Substitutions in a nanobody against a bacterial Zn-ribbon OB-fold protein

The target is a bacterial OB-fold protein containing a Zn-ribbon domain. Its site spans several strands, the neighbouring loops and a short stretch of helix. No experiments were used, so all structures and binding effects are computed predictions.

Target sequence: MGSQFLIGLRDKKKIMGMRCPTCNRVYVPARSACKDCFGQLSEWVEVSDKGTLLTYTICNQPNRVQPTALPIVYGIIQLDGADTGFVHMLGEVEPEQLRIGMRVQAVFKEKRDASILDIKYFKPLA

Starting nanobody sequence: QVQLVESGGGLVQAGGSLRLSCAASGSISDLQFLGWYRQAPGKQRELVAAILLGFGIIYADSVKGRFTLSRDNAKNTVYLQMNSLKPEDTAVYYCNVLEDLFYWGQGTQVTVSS

Backbone model:
């Protein structure tokens, strides 16, 4: 995961991807090489902090290393402007309300340290 | 284009074990997500287990303690060890990586008889 991606989360509350100039795919999180043509990626683009929930899993088992309130919901989200899935926790949603295809939006922490957890979770978009 | 080939499915009695393999055509060592999904007839495709950058390995509640995800970066292969299998585990199992959201292989059928 590129350092400019994490700095964008910390400093700007923005989600950055990288575009392949040959294939035009936008990768989020950022990566240095295209999966399809293997060319070096150097173009940064901003993607939306809103997206569509592609799938999810509900975890009712505690993570003894990372204390987190149960249940923990992990989703795969396609952010608007991206051609890849983005994995993160979901929040402000009950498990019974989850639907594949629902719209979601990132919630950023106030105090950020250039980590993927600078995004607290994705919540349903009202 | 990443190519993923699932294998290792079959027919097994309840309580038995299977090991699924997902062979990738390229390096898997720096991927954000390496995971297994399953789809039973008439049900939505669900995430079973995944290695996630920044979150470690996660398991769906229905398989935790019975299934183990692992990878071999030298062979570009992800494994799903399935123990204590139940009829409810019957499904087609797919592997995927999060760099091609619309790219599903043929899957591998797992059938667990009582």

Numbering is sequential along each chain and follows no antibody scheme. Every substitution is in the binder. Each variant is made from, and compared with, the baseline: the best design so far, initially the starting nanobody.

1. Leu98, in CDR3, rests on target Ile76, Gly85 and Val87, and its backbone hydrogen-bonds to that of Gly85. Is isoleucine in its place tolerated without loss of affinity? Prediction: No, affinity drops, and the baseline stays. No reliable binding arrangement emerges. Isoleucine branches next to the backbone, which may fit poorly this close to the target.

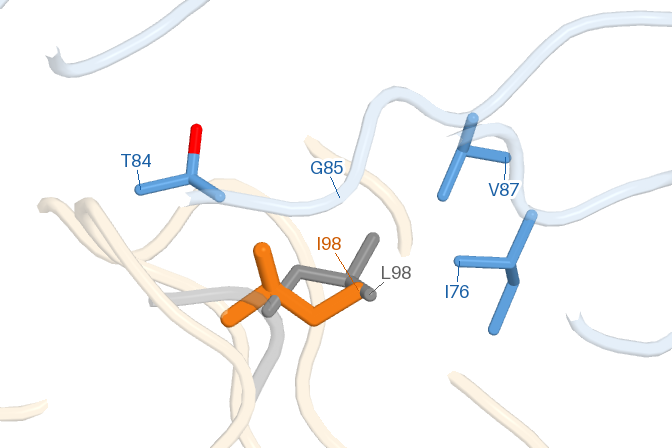
Isoleucine in place of Leu98, overlaid on the baseline pose by target Ile76, Thr84, Gly85 and Val87, with the old side chain gray, the new one orange and target residues blue. Only one of the repeated predictions is pictured each time, with dashes for its possible hydrogen bonds; the text follows the consensus of the predictions, so the two can differ.

2. Leu31, in CDR1, has no persistent contact with the target. Claim: a variant with glutamine here binds about as well as the baseline. True or false? Prediction: True, and the baseline is kept. Gln31 only grazes target Arg31 and Lys35, while nearby contacts reshuffle. The position seems too peripheral for this change in polarity to matter.

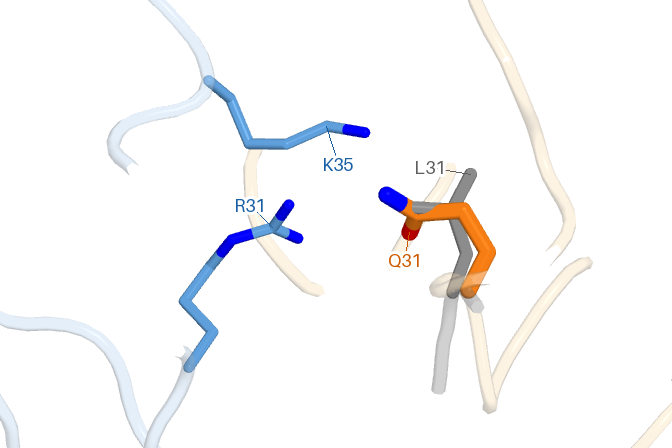
Glutamine in place of Leu31, with target Arg31 and Lys35.

3. Leu101, in CDR3, lies against target Leu54, Gln78, Asp83, Thr84 and Gly85. What happens to affinity when arginine replaces it? Prediction: Affinity rises, and Arg101 joins the baseline. The arginine itself holds no lasting contact, but the binder shifts. Its Gln32 gains packing and a hydrogen bond to the backbone of target Val87, and its Leu52 reaches target Tyr74, while its Phe33 and Tyr37 lose hydrophobic contacts. The benefit may come from this reseating.

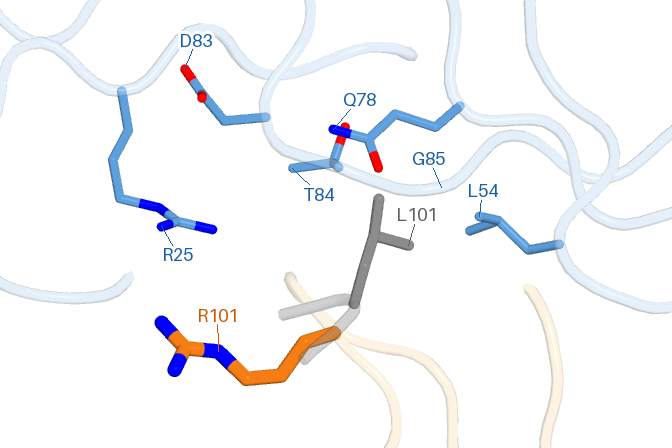
Arginine in place of Leu101, with target Arg25, Leu54, Gln78, Asp83, Thr84 and Gly85.

4. Phe55, in CDR2, nestles among target Tyr74, Val87, His88, Met89 and Leu117. Does valine in its place favour or disfavour binding? Prediction: It strongly disfavours binding, so Phe55 stays. The binder's placement becomes uncertain. Valine is hydrophobic but probably too short to fill the space the ring occupies.

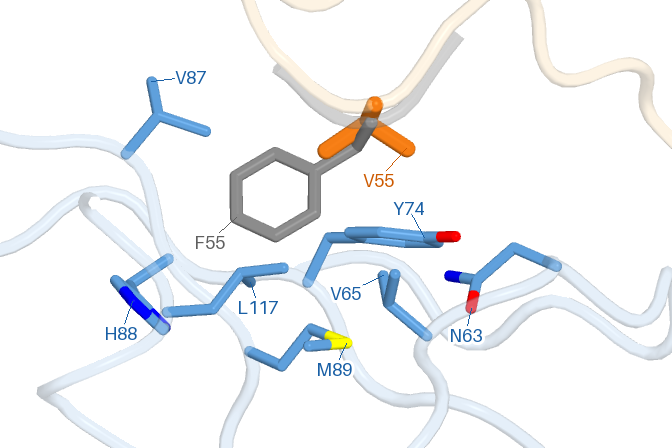
Valine in place of Phe55, overlaid on the baseline pose by target Tyr74, Val87, His88, Met89 and Leu117.

5. Would tryptophan in place of Phe55, facing the same largely hydrophobic pocket, hurt the binder's grip? Prediction: Yes, it would weaken binding greatly, and the variant is dropped. Again the model offers no trustworthy complex. Aromatic character is apparently not enough, and the larger double ring may not fit.

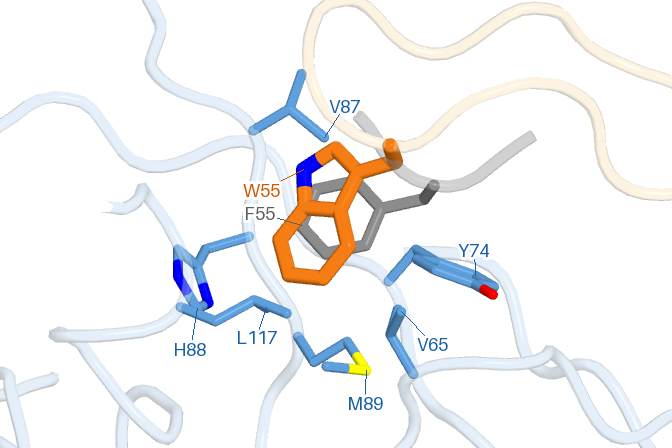
Tryptophan in place of Phe55, with target Val65, Tyr74, Val87, His88, Met89 and Leu117.

6. Asp100, in CDR3, touches target Arg25 and forms a salt bridge with it, but also sits near the like-charged target Asp36. Is asparagine tolerated here without loss of affinity? Prediction: No, affinity declines, and Asp100 remains. Asn100 keeps no stable contact. Since the shape is nearly the same, the attraction to Arg25 seems to outweigh any repulsion from Asp36.

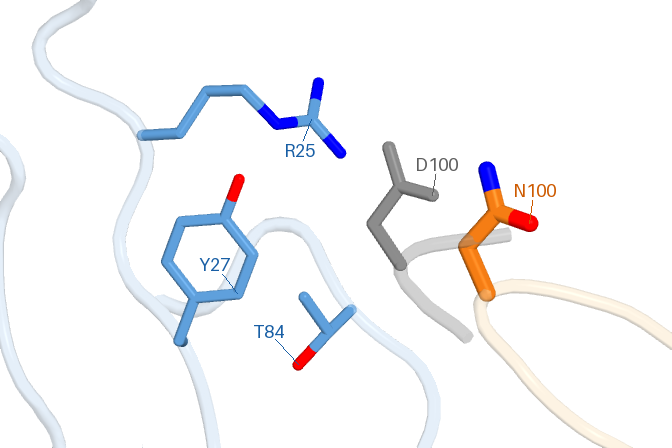
Asparagine in place of Asp100, with target Arg25, Tyr27 and Thr84.

7. Tyr59, in CDR2, hydrogen-bonds through its backbone to target Gln61. Claim: phenylalanine in its place binds about equally well. True or false? Prediction: True, and the baseline is unchanged. Phe59 leans on Gln61, though the hydrogen bond is no longer seen. The tyrosine hydroxyl appears to add little.

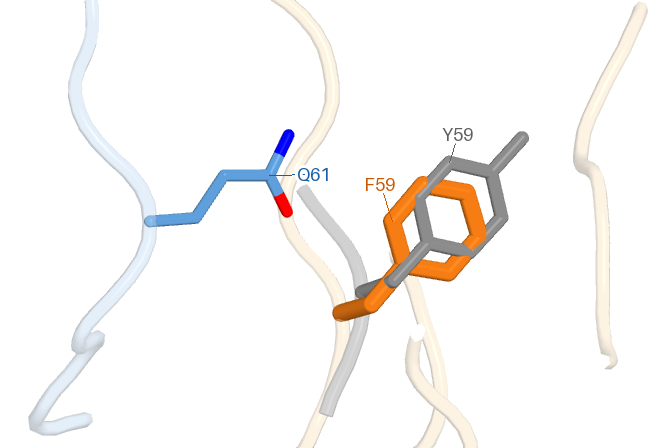
Phenylalanine in place of Tyr59, with target Gln61.

8. Gln32, in CDR1, lies on target Pro29 and Val87 and hydrogen-bonds to the backbone of target Gly85 and Val87. What happens to affinity with leucine in its place? Prediction: Affinity falls sharply, so Gln32 is retained. No dependable pose is found. Leucine has no side-chain amide, which probably leaves the target's backbone groups without a partner.

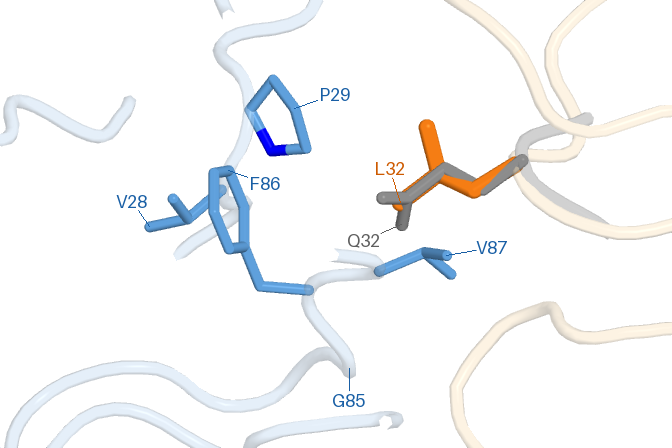
Leucine in place of Gln32, with target Val28, Pro29, Gly85, Phe86 and Val87.

9. Glu99, in CDR3, rests against target Lys35 and forms a salt bridge with it. Does valine in its place favour or disfavour binding? Prediction: It disfavours binding and is not adopted. Val99 still touches Lys35 but cannot pair with its charge, which likely accounts for the loss.

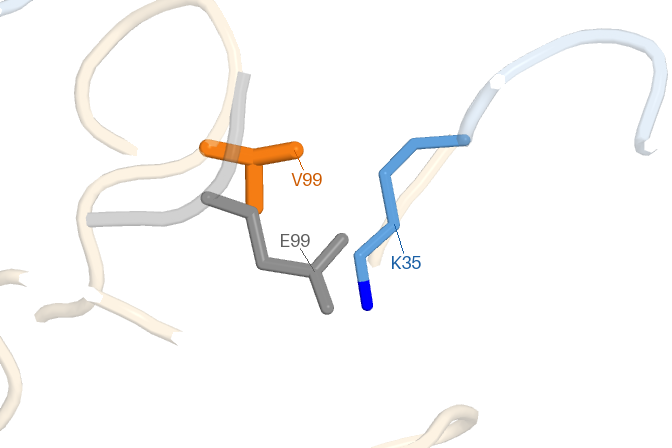
Valine in place of Glu99, with target Lys35.

10. Would glycine in place of Asp100, the partner of target Arg25, hurt the binder's grip? Prediction: Yes, it would weaken binding, and the baseline stands. Gly100 has no regular contact, and a new one between binder Asp61 and target Asn60 does not compensate. As with asparagine, the missing charge is the likely cause.

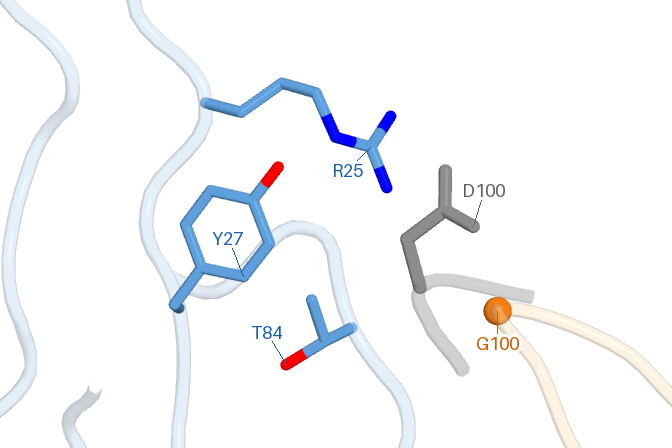
Glycine in place of Asp100, with target Arg25, Tyr27 and Thr84.

11. Phe102, in CDR3, covers target Thr55 and Ile76. Is leucine tolerated here without loss of affinity? Prediction: Yes, with affinity about unchanged, and the baseline keeps Phe102. Leu102 lets go of Thr55 but still meets Ile76, suggesting that a smaller hydrophobic side chain suffices.

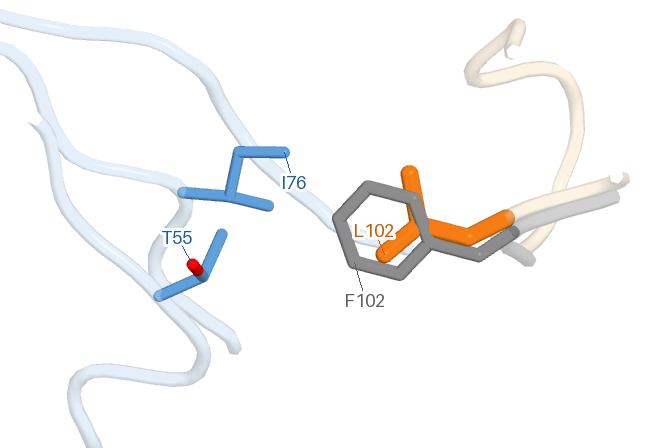
Leucine in place of Phe102, with target Thr55 and Ile76.

12. Claim: serine in place of Asp100, which pairs with target Arg25, binds about as well as the baseline. True or false? Prediction: False; the variant binds worse and is set aside. Ser100 merely brushes target Arg25, Tyr27, Asp83, Thr84 and Gly85. A hydroxyl seems no better able than an amide to stand in for the negative charge.

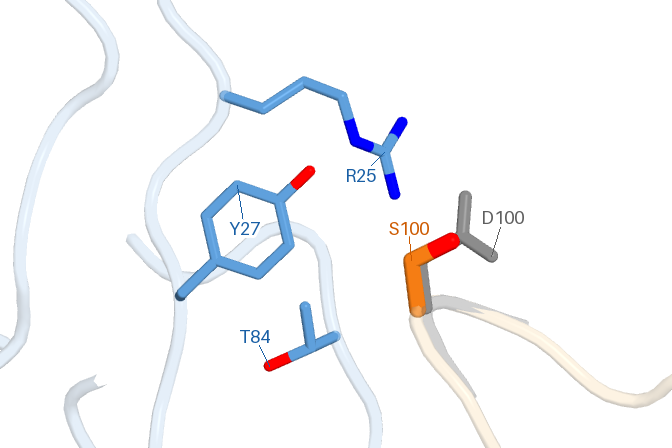
Serine in place of Asp100, with target Arg25, Tyr27 and Thr84.

13. Leu52, in CDR2, sits against target Tyr74. What happens to affinity when tyrosine replaces it? Prediction: Affinity falls, so Leu52 stays. Tyr52 touches target Val87 as well as Tyr74, but binder Lys64 loses contact with target Gln61. The bulkier ring may nudge the binder out of position, though the contacts do not settle this.

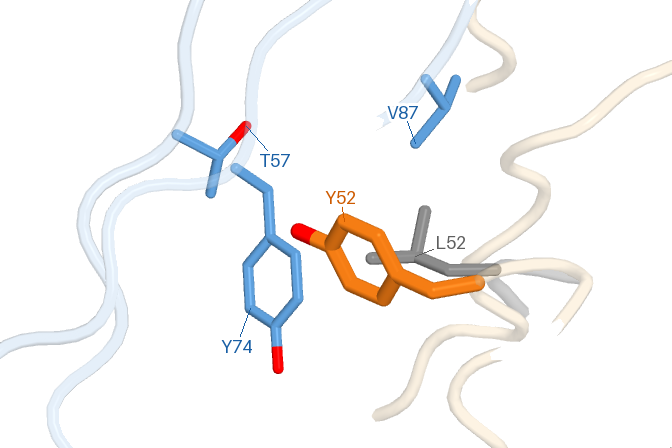
Tyrosine in place of Leu52, with target Thr57, Tyr74 and Val87.

14. Gly54, in CDR2, makes no sustained contact with the target. Does tyrosine in its place favour or disfavour binding? Prediction: It favours binding, and Tyr54 enters the baseline. The ring reaches target Ile116 in the helical stretch, probably covering hydrophobic surface that glycine leaves unused.

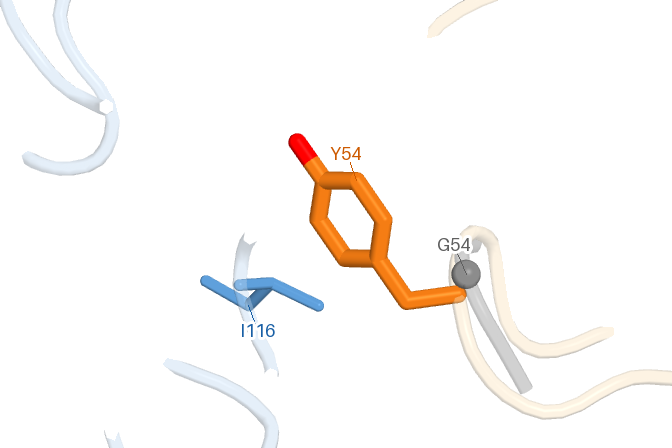
Tyrosine in place of Gly54, with target Ile116.

15. Beside the new Tyr54, Phe55 contacts target Tyr74, Val87, His88 and Met89. Would leucine in place of Phe55 hurt the binder's grip? Prediction: Yes, it would weaken binding, and it is not kept. Leu55 holds the other contacts but misses Val87. Salt bridges from binder Glu99 to target Arg31 and from binder Asp100 to target Arg25 also disappear. Leucine seems to fill the pocket only partly.

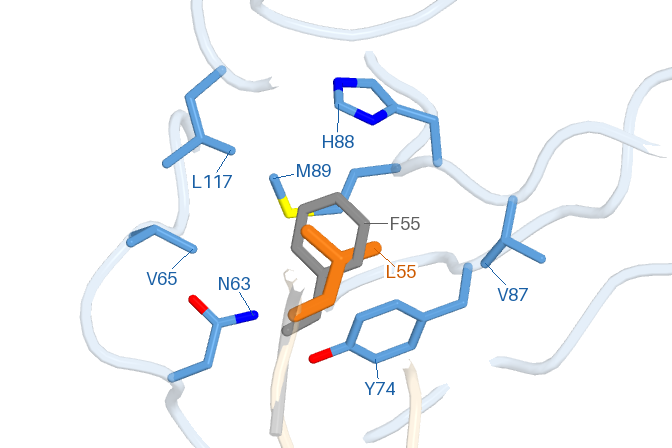
Leucine in place of Phe55, with target Tyr74, Val87, His88, Met89 and Leu117.

16. Is aspartate in place of Phe55, facing those same target residues, tolerated without loss of affinity? Prediction: No, affinity drops steeply, and Phe55 remains. The binder adopts a different pose, in which Asp55 has no firm contact. A short, charged side chain is presumably costly to bury in this mostly nonpolar pocket.

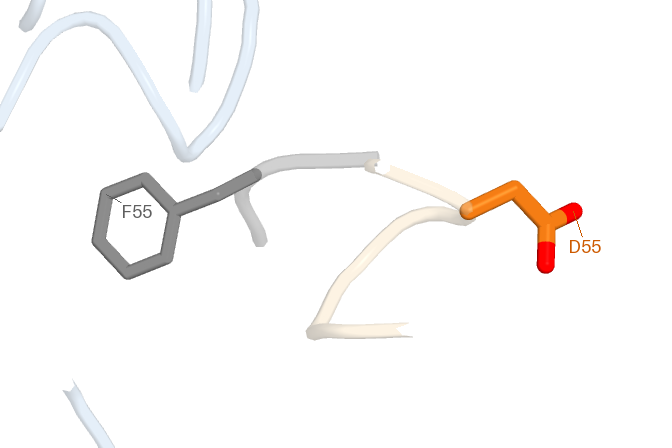
Aspartate in place of Phe55, with the binders superimposed and no target residue drawn.

17. In the current baseline, Glu99 forms a salt bridge with target Arg31 and touches target Lys35. Claim: aspartate in its place binds about equally well. True or false? Prediction: False; the variant binds better and becomes the baseline. Asp99 forms salt bridges with both Arg31 and Lys35. Binder Tyr54 also reaches target Met1, binder Phe55 regains target Leu117, and the backbone of binder Asp100 hydrogen-bonds to target Arg25. Unlike valine, aspartate keeps the charge, and its shorter reach may place that charge better.

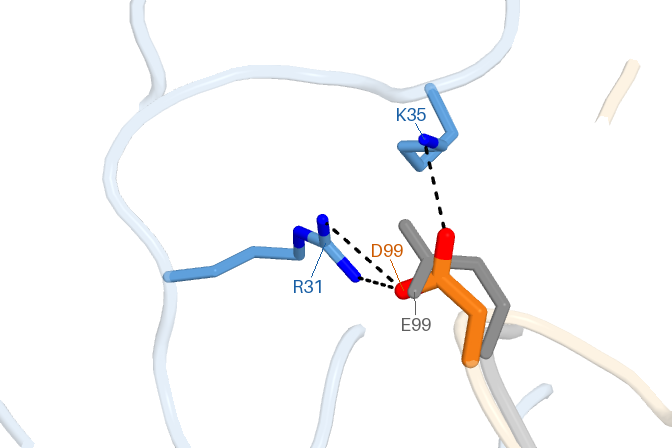
Aspartate in place of Glu99, with target Arg31 and Lys35.

18. What happens to affinity when threonine replaces Tyr59, whose backbone hydrogen-bonds to target Gln61? Prediction: Affinity holds about steady, and Tyr59 is left in place. Thr59 makes the same backbone bond. Together with the phenylalanine variant, this suggests that the side chain matters little.

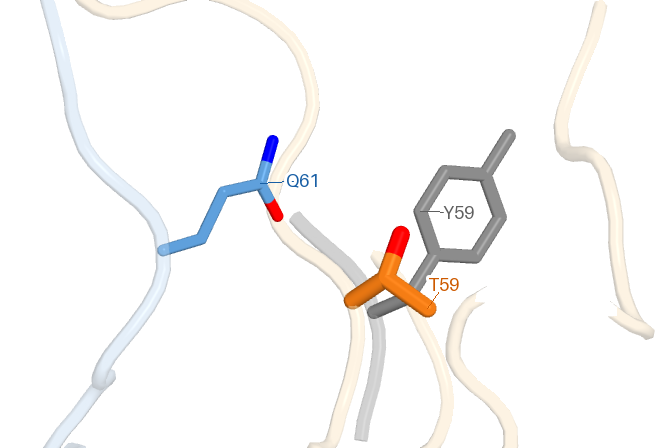
Threonine in place of Tyr59, with target Gln61.

19. Leu98 now rests on target Ile76 and Gly85. In this baseline, does isoleucine in its place favour or disfavour binding? Prediction: It disfavours binding, so Leu98 stays. Ile98 keeps Ile76 but loses Gly85. Binder Tyr54 slips off target Met1 and binder Phe55 off target Val87, and new contacts from binder Ile57, Arg101 and Phe102 do not make up the difference. As in the first variant, branching near the backbone may spoil the fit.

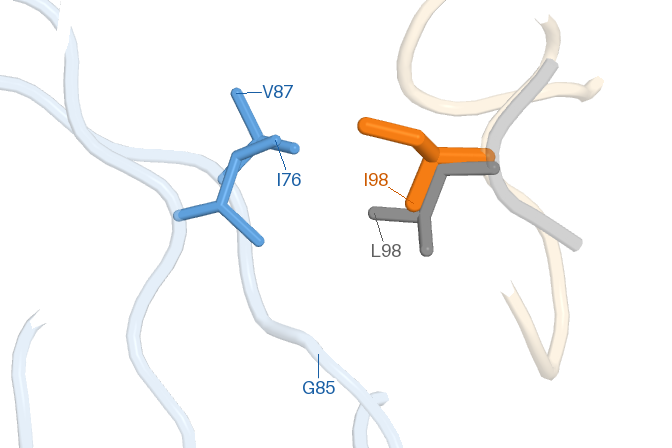
Isoleucine in place of Leu98, with target Ile76, Gly85 and Val87.

The best design carries tyrosine in place of Gly54, aspartate in place of Glu99 and arginine in place of Leu101. It is predicted to bind far better than the starting nanobody, and its interface is modelled with confidence.

Final sequence: QVQLVESGGGLVQAGGSLRLSCAASGSISDLQFLGWYRQAPGKQRELVAAILLYFGIIYADSVKGRFTLSRDNAKNTVYLQMNSLKPEDTAVYYCNVLDDRFYWGQGTQVTVSS

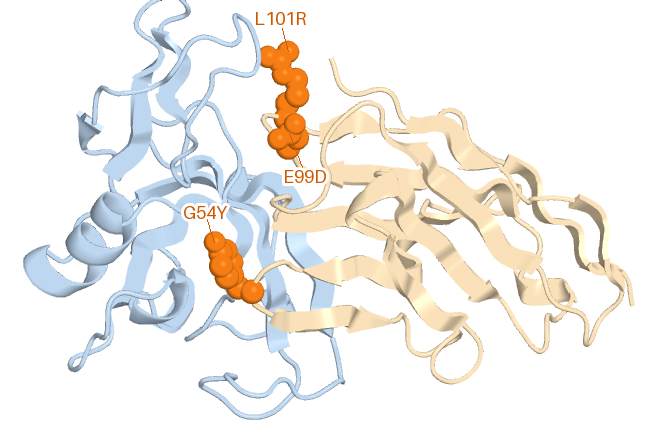
The whole final complex, with the target pale blue, the binder pale orange and the side chains that differ from the start as orange spheres.

For this target, the predictions favour a closely fitted hydrophobic CDR2. Phenylalanine at binder position 55 fills the pocket around target Tyr74, Val87 and Met89, flanked by leucine at 52 and by a tyrosine at 54 that reaches target Ile116. In CDR1, they favour glutamine at 32, bonded to the target backbone at Gly85 and Val87.

In CDR3, they favour leucine at 98 against target Ile76 and Gly85, then aspartates at 99 and 100 facing target Arg31, Lys35 and Arg25. Arginine is preferred to leucine at 101. In the final model it pairs with target Asp36 despite lying near target Arg25, although that pairing is absent when its benefit first appears. Binder positions 31, 59 and 102 accept the substitutions tried.

The predictions argue against a smaller, larger or charged side chain at binder position 55, leucine at 32, tyrosine at 52, isoleucine at 98, and removing the negative charge at 99 or 100.